Designing a minibinder against a CMP/dCMP-type deaminase domain

The target is a CMP/dCMP-type deaminase domain-containing protein, and the sequence shown may be a single domain of it. Its site is formed mainly by a helix and a neighboring strand, with hydrophobic and aromatic side chains bordered by several arginines.

Target sequence: MIDIPTPPPADSRPSWDEYFMEIAKLVSTRATCPRRSVGAIIVRDRRILATGYNGAPRGLPHCPPQGSQQDWPDGCMRAGHCIRSLHAEQNALLQAASIGVPCECATMYVTCQPCNTCAKMIINAGITRVIYEGDYPDPFSLELFRDAQLDVALYRHGKLEAVAL

Starting minibinder, 71 residues: SDEADREFLRRARGPDDDFEYDYNLGDEFANMSPREQGVAALQQVMQDRSLDADDEYRAVRQILRAWKRNR

Backbone model:
Amino acid sequence: MIDIPTPPPADSRPSWDEYFMEIAKLVSTRATCPRRSVGAIIVRDRRILATGYNGAPRGLPHCPPQGSQQDWPDGCMRAGHCIRSLHAEQNALLQAASIGVPCECATMYVTCQPCNTCAKMIINAGITRVIYEGDYPDPFSLELFRDAQLDVALYRHGKLEAVAL
Amino acid sequence: SDEADREFLRRARGPDDDFEYDYNLGDEFANMSPREQGVAALQQVMQDRSLDADDEYRAVRQILRAWKRNR
């Protein structure tokens, strides 16, 4: 059995949820979308399995600086939606697939509430717990998680909060 | 380079933290911004199969400290 670190903390040791959410925030700093910076990590047994941030596919151009105000192909938009970038959640799942790491029974930490497409992918990856930060007006992804019996929590002010549906 | 890796680690360590992880991040590391350095270091730690959970935690805590001091 691998022991949890026991050295005396310098000031305060973050909770595991604080720790993993800070990692997701670090990852988000590499995001290339001008609209949002989102980071996601996949964790199991307190080990980081995969990370992802939102951005254009590998080998394709990043969204230009004003791309959120311009339609494809000069910008990123079509009918009011960004069509250039993959979401952080998608890229984390794809990293796990690329390196051959199963996500069954894992936890995803993500700096933004997942959209409905990402929620479906998270469910089918076998992830059983999602911890997200930030407000989102559309509850559909949260309804999907509830109906699929995932454990979902909102991370706010350093603590987990239950999600009201 | 070894120098850039050692400088990154020096910034990451607290006064009572004797953990030392031997990064090998290549020649481009010194030219990275602090956020790029943080993510590159994180990826190396994740890929290192010799680390147990305690050592991964200690290394990643140091990465987070270095990032916070430079952002």

The binder meets the site chiefly through helices 3 and 4. Each mutant is compared with the template, meaning the best design so far. All structures and outcomes here are computed, and none has been measured experimentally.

1. The proline 34 to alanine mutant is predicted to bind about as well as the template. Neither residue makes a steady target contact from this position in helix 3. Alanine generally suits a helix better, but proline is often tolerated near a helix's beginning, which may explain the tie. Pro34 stays.

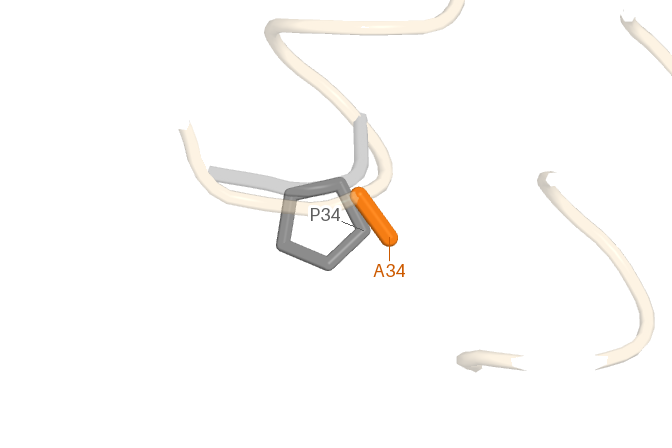
Proline 34 to alanine, with the old side chain gray and the new one orange; target residues, blue in close-ups, are too distant to be drawn here. Dashes in these pictures mark polar contacts in a single prediction; the description keeps to bonds found in a majority of the models.

2. When arginine 11 to glycine is set against the template, its computed binding is essentially indistinguishable. This binder loop position has no lasting contact with the target in either form, so removing the side chain apparently costs little. Arg11 is retained.

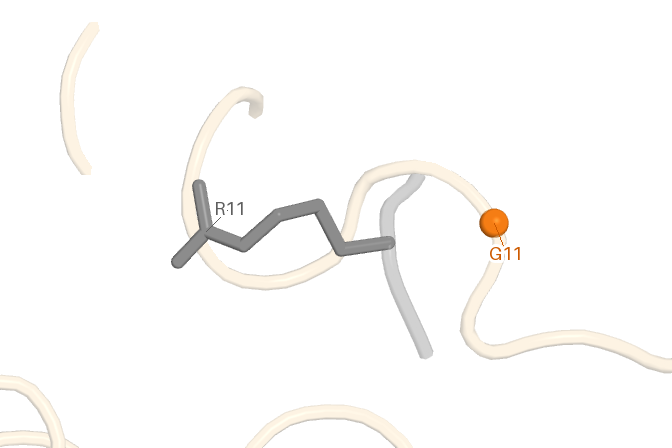
Arginine 11 to glycine, with the old binder laid onto the new pose and no target residue near enough to draw.

3. For tryptophan 67 to phenylalanine, we expect weaker binding than the template's. In helix 4, Trp67 lies against the target's Lys25, Leu26 and Thr29. Phenylalanine keeps Leu26 and Thr29 but loses Lys25, suggesting that the smaller ring cannot span the patch. The template keeps tryptophan.

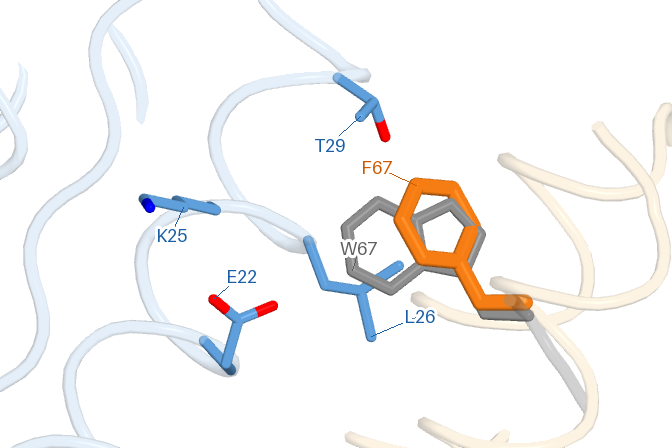
Tryptophan 67 to phenylalanine, with target residues Glu22, Lys25, Leu26 and Thr29.

4. If the binder changes glutamate 56 to histidine, its predicted engagement is severely impaired. Glu56, in helix 4, rests against the target's Arg47, forms a salt bridge with it, and hydrogen-bonds to the backbone of target Ile48. The mutant cannot be placed reliably, so its contacts are unknown. Histidine, shorter and mostly neutral, presumably cannot replace the carboxylate, and Glu56 stays.

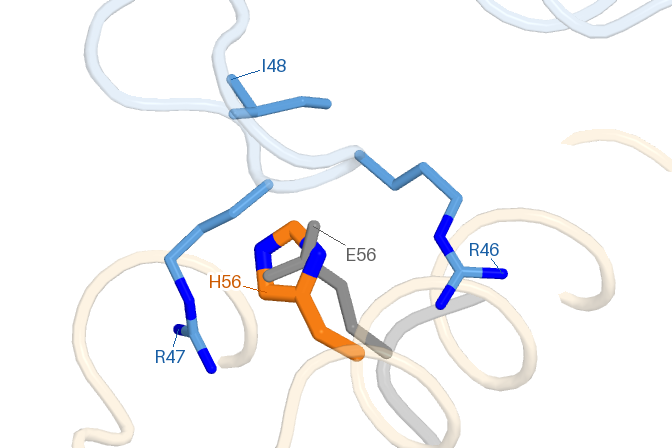
Glutamate 56 to histidine, with target residues Arg46, Arg47 and Ile48.

5. Changing tryptophan 67 to leucine is predicted to make the binder hold less tightly. Leucine retains only target Leu26, and the binder's nearby Leu64 loses its packing against target Ile23 and Leu26. Binder Gln43 gains a hydrogen bond to target Gln95, and binder Ala53 meets target Arg47, apparently without compensating. As with phenylalanine, a smaller side chain seems to cover too little surface, so Trp67 remains.

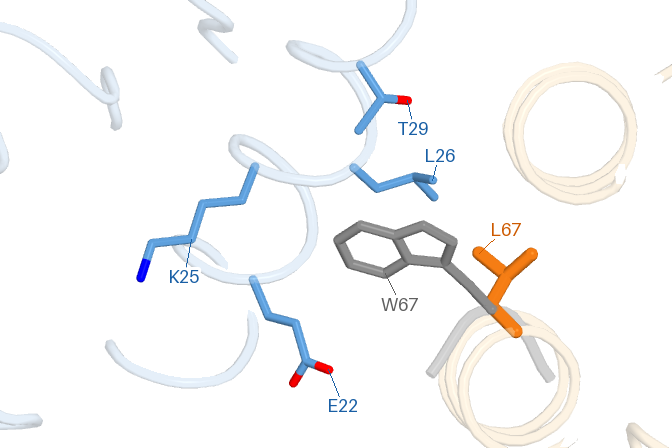
Tryptophan 67 to leucine, with target residues Glu22, Lys25, Leu26 and Thr29.

6. Versus the template, valine 60 to leucine is modelled as a much weaker binder. Both side chains contact the target's Tyr19 and Ile23 from helix 4. However, helix 3 loses the contacts of Glu36 with target Arg30 and Met46 with target Ala50, plus the hydrogen bond from Gln43 to target Thr51. Binder Ala53 and Lys68 newly touch target Arg47 and Glu22, respectively. The larger leucine may act as a wedge that shifts the binder, and it is not kept.

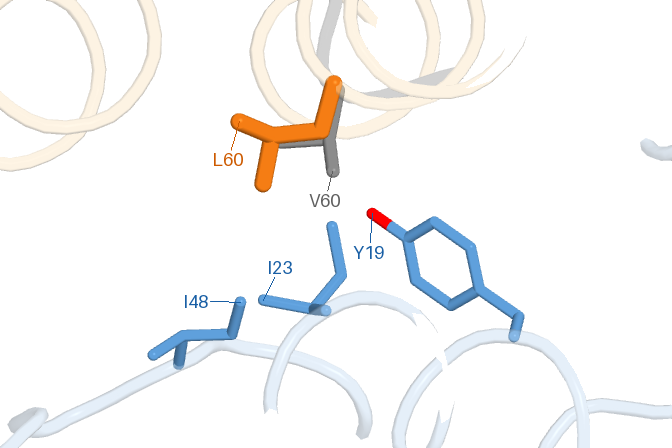
Valine 60 to leucine, with target residues Tyr19, Ile23 and Ile48.

7. Tyrosine 57 to aspartate is compared with the template, and its predicted binding is far inferior. Tyr57, in helix 4, nestles against the target's Trp16 and Tyr19, whereas the mutant has no dependable bound arrangement. A small, charged side chain is probably a poor partner for these aromatic rings. Tyr57 stays.

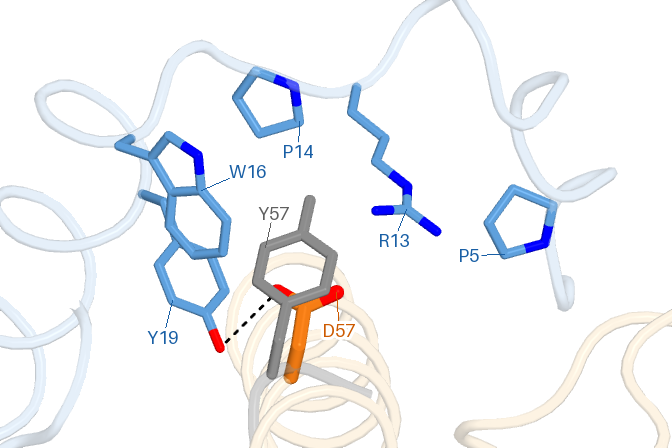
Tyrosine 57 to aspartate, with target residues Pro5, Arg13, Pro14, Trp16 and Tyr19.

8. For aspartate 5 to valine, we expect stronger binding than the template's. Neither residue steadily touches the target from helix 1. Binder Gln43 gains a hydrogen bond to target Gln95, but that bond also appears in mutant 5, so the contacts do not clearly explain the gain. The Val5 mutant becomes the template.

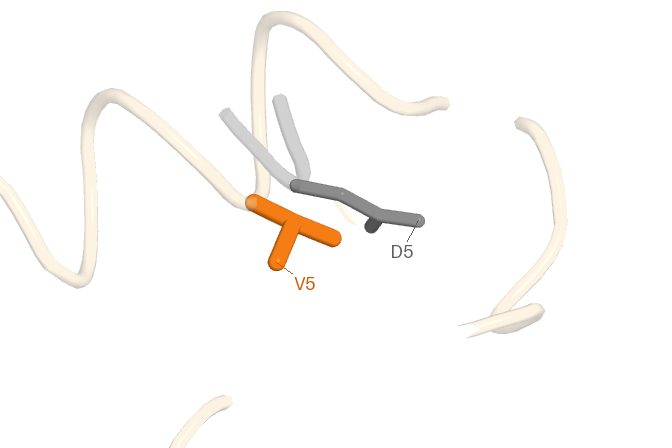
Aspartate 5 to valine, with no target residue near enough to draw.

9. If the binder takes on aspartate 16 to leucine, its engagement is predicted to suffer. This loop position lacks a steady target contact before and after, though the bond between binder Gln43 and target Gln95 disappears. Aspartate may suit the loop's shape or exposure better, but the contacts leave the cause uncertain. Asp16 is retained.

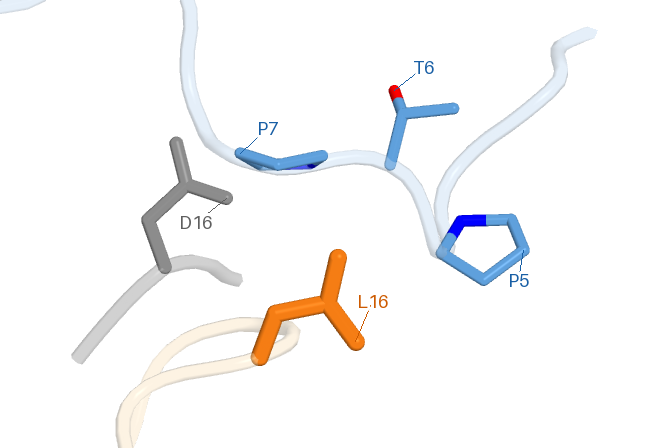
Aspartate 16 to leucine, with the old binder laid onto the new pose, near target residues Pro5, Thr6 and Pro7.

10. Changing glutamate 56 to glycine greatly loosens the binder's predicted hold. No trustworthy complex emerges for this mutant. Glycine has no side chain to pair with target Arg47 or reach the Ile48 backbone, and it may also destabilize helix 4. The template is unchanged.

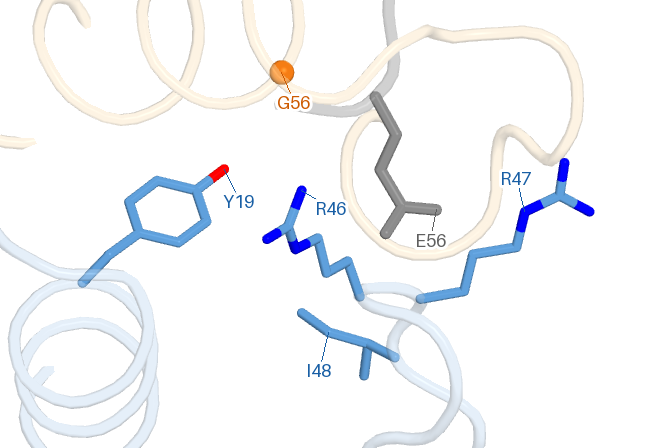
Glutamate 56 to glycine, with target residues Tyr19, Arg46, Arg47 and Ile48.

11. Arginine 11 to glycine, now made in the Val5 template, is predicted to give an about equally good binder. The loop residue again forms no persistent target contact. Binder Tyr57 picks up packing against target Arg13 without evident benefit, and the mutation is not carried forward.

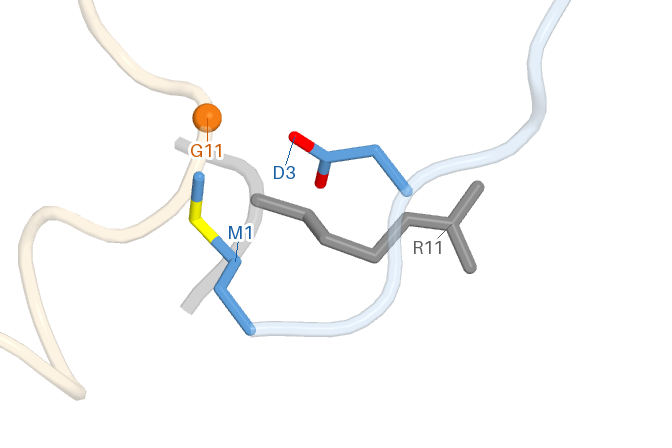
Arginine 11 to glycine, with target residues Met1 and Asp3.

12. Set against the template, arginine 35 to aspartate shows superior computed binding. Both residues lie against target Thr29 from helix 3. Binder Leu42 gains contact with target Leu26, while binder Gln43 loses its bond to target Gln95, which therefore seems dispensable. With the target's Arg30 close by, reversing the charge plausibly turns repulsion into attraction. Asp35 joins Val5 in the template.

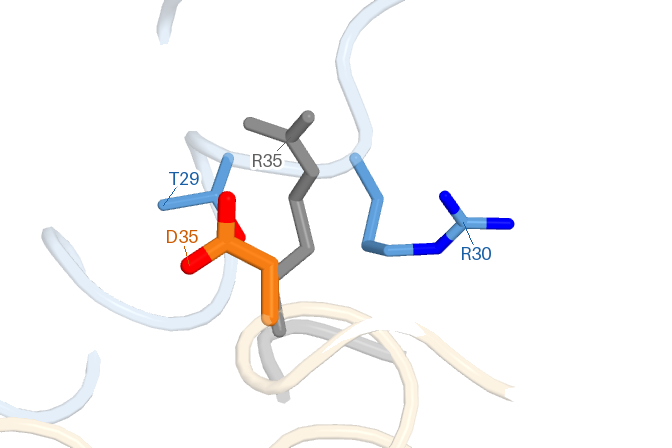
Arginine 35 to aspartate, with target residues Thr29 and Arg30.

13. For aspartate 35 to phenylalanine, we expect binding far weaker than the template's. The ring still touches target Thr29, so that contact does not explain the difference. Aspartate outranks both arginine and phenylalanine, suggesting that small size, negative charge or both suit this spot beside target Arg30. Asp35 stays.

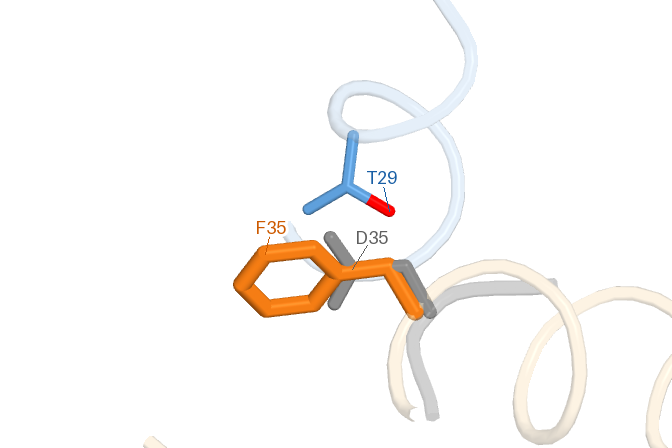
Aspartate 35 to phenylalanine, with target residue Thr29.

14. If the binder changes alanine 53 to glycine, its modelled engagement is roughly preserved. Either residue only grazes target Arg47 from helix 4, so the methyl group seems to contribute little. The template keeps Ala53.

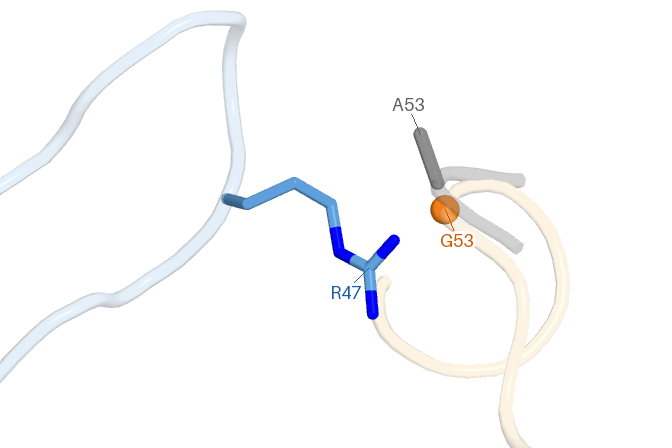
Alanine 53 to glycine, with target residue Arg47.

15. Changing glutamate 56 to serine is predicted to make the binder stick much less tightly. Serine merely brushes target Tyr19, and the interactions with target Arg47 and Ile48 are gone. Together with histidine and glycine, it suggests that this position needs glutamate's charge and reach, although these mutants do not separate the two. Glu56 remains.

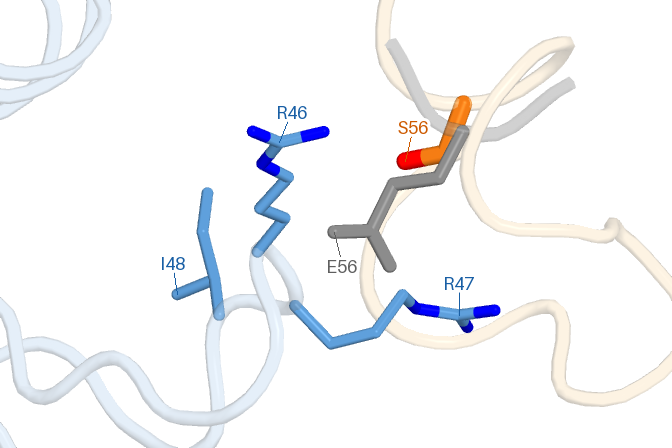
Glutamate 56 to serine, with target residues Arg46, Arg47 and Ile48.

16. Versus the template, aspartate 52 to tryptophan is predicted to be a far weaker binder. Asp52 has only marginal contact with target Arg47, yet the mutant cannot be positioned with confidence. It sits in the loop beside binder Leu51, which makes a backbone hydrogen bond to that arginine. A bulky, neutral ring may distort the loop or remove a helpful charge. Asp52 is kept.

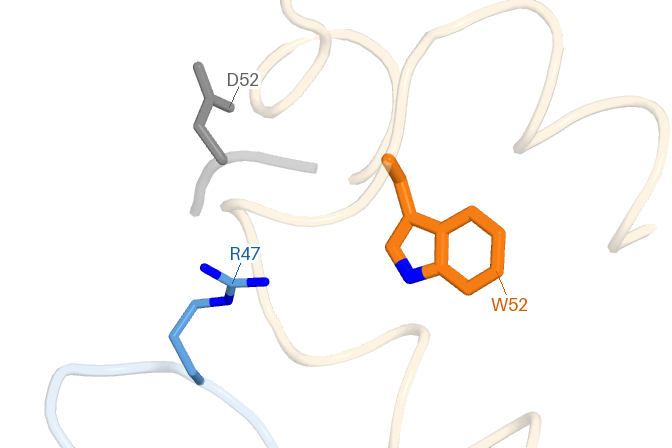
Aspartate 52 to tryptophan, with the mutant laid onto the earlier design's pose, beside target residue Arg47.

The best design overall is mutant 12, which carries aspartate 5 to valine and arginine 35 to aspartate. Its predicted binding is far better than that of the starting design, and its interface is modelled with confidence.

Final sequence: SDEAVREFLRRARGPDDDFEYDYNLGDEFANMSPDEQGVAALQQVMQDRSLDADDEYRAVRQILRAWKRNR

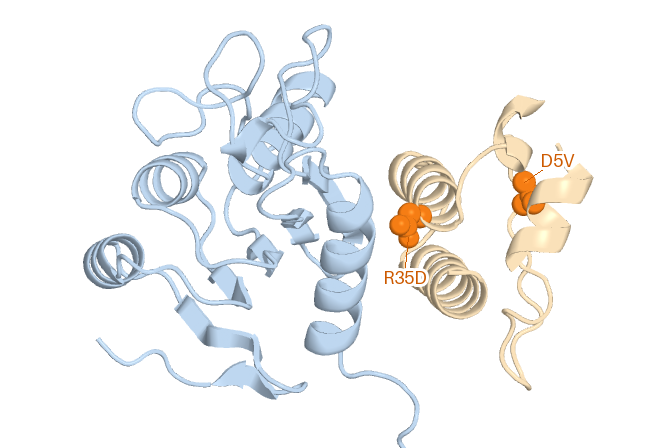
The whole final complex, with the target pale blue, the binder pale orange and the side chains that differ from the start as orange spheres.

The predictions favor a binder with a closely fitted hydrophobic center. On helix 4, this means aromatic Tyr57 against target Trp16 and Tyr19, compact Val60 against target Tyr19 and Ile23, and broad Trp67 across target Lys25, Leu26 and Thr29. Binder Val39, Leu42, Met46 and Leu64 add further packing, although no mutant tests them directly.

Around that center, the predictions favor complementary charge: glutamate at 56 for target Arg47 and the Ile48 backbone, and aspartate at 35 near target Arg30. The final model also has salt bridges from binder Glu36 to target Arg30 and from binder Lys68 to target Glu22. Outside the main contacts, the binder's Val5, Asp16 and Asp52 are preferred for less certain reasons, while positions 11, 34 and 53 tolerate the mutations tried. The predictions argue against removing the carboxylate at 56, trading the ring at 57 for an acid, enlarging 60, shrinking 67, or placing a bulky aromatic residue at 35 or 52.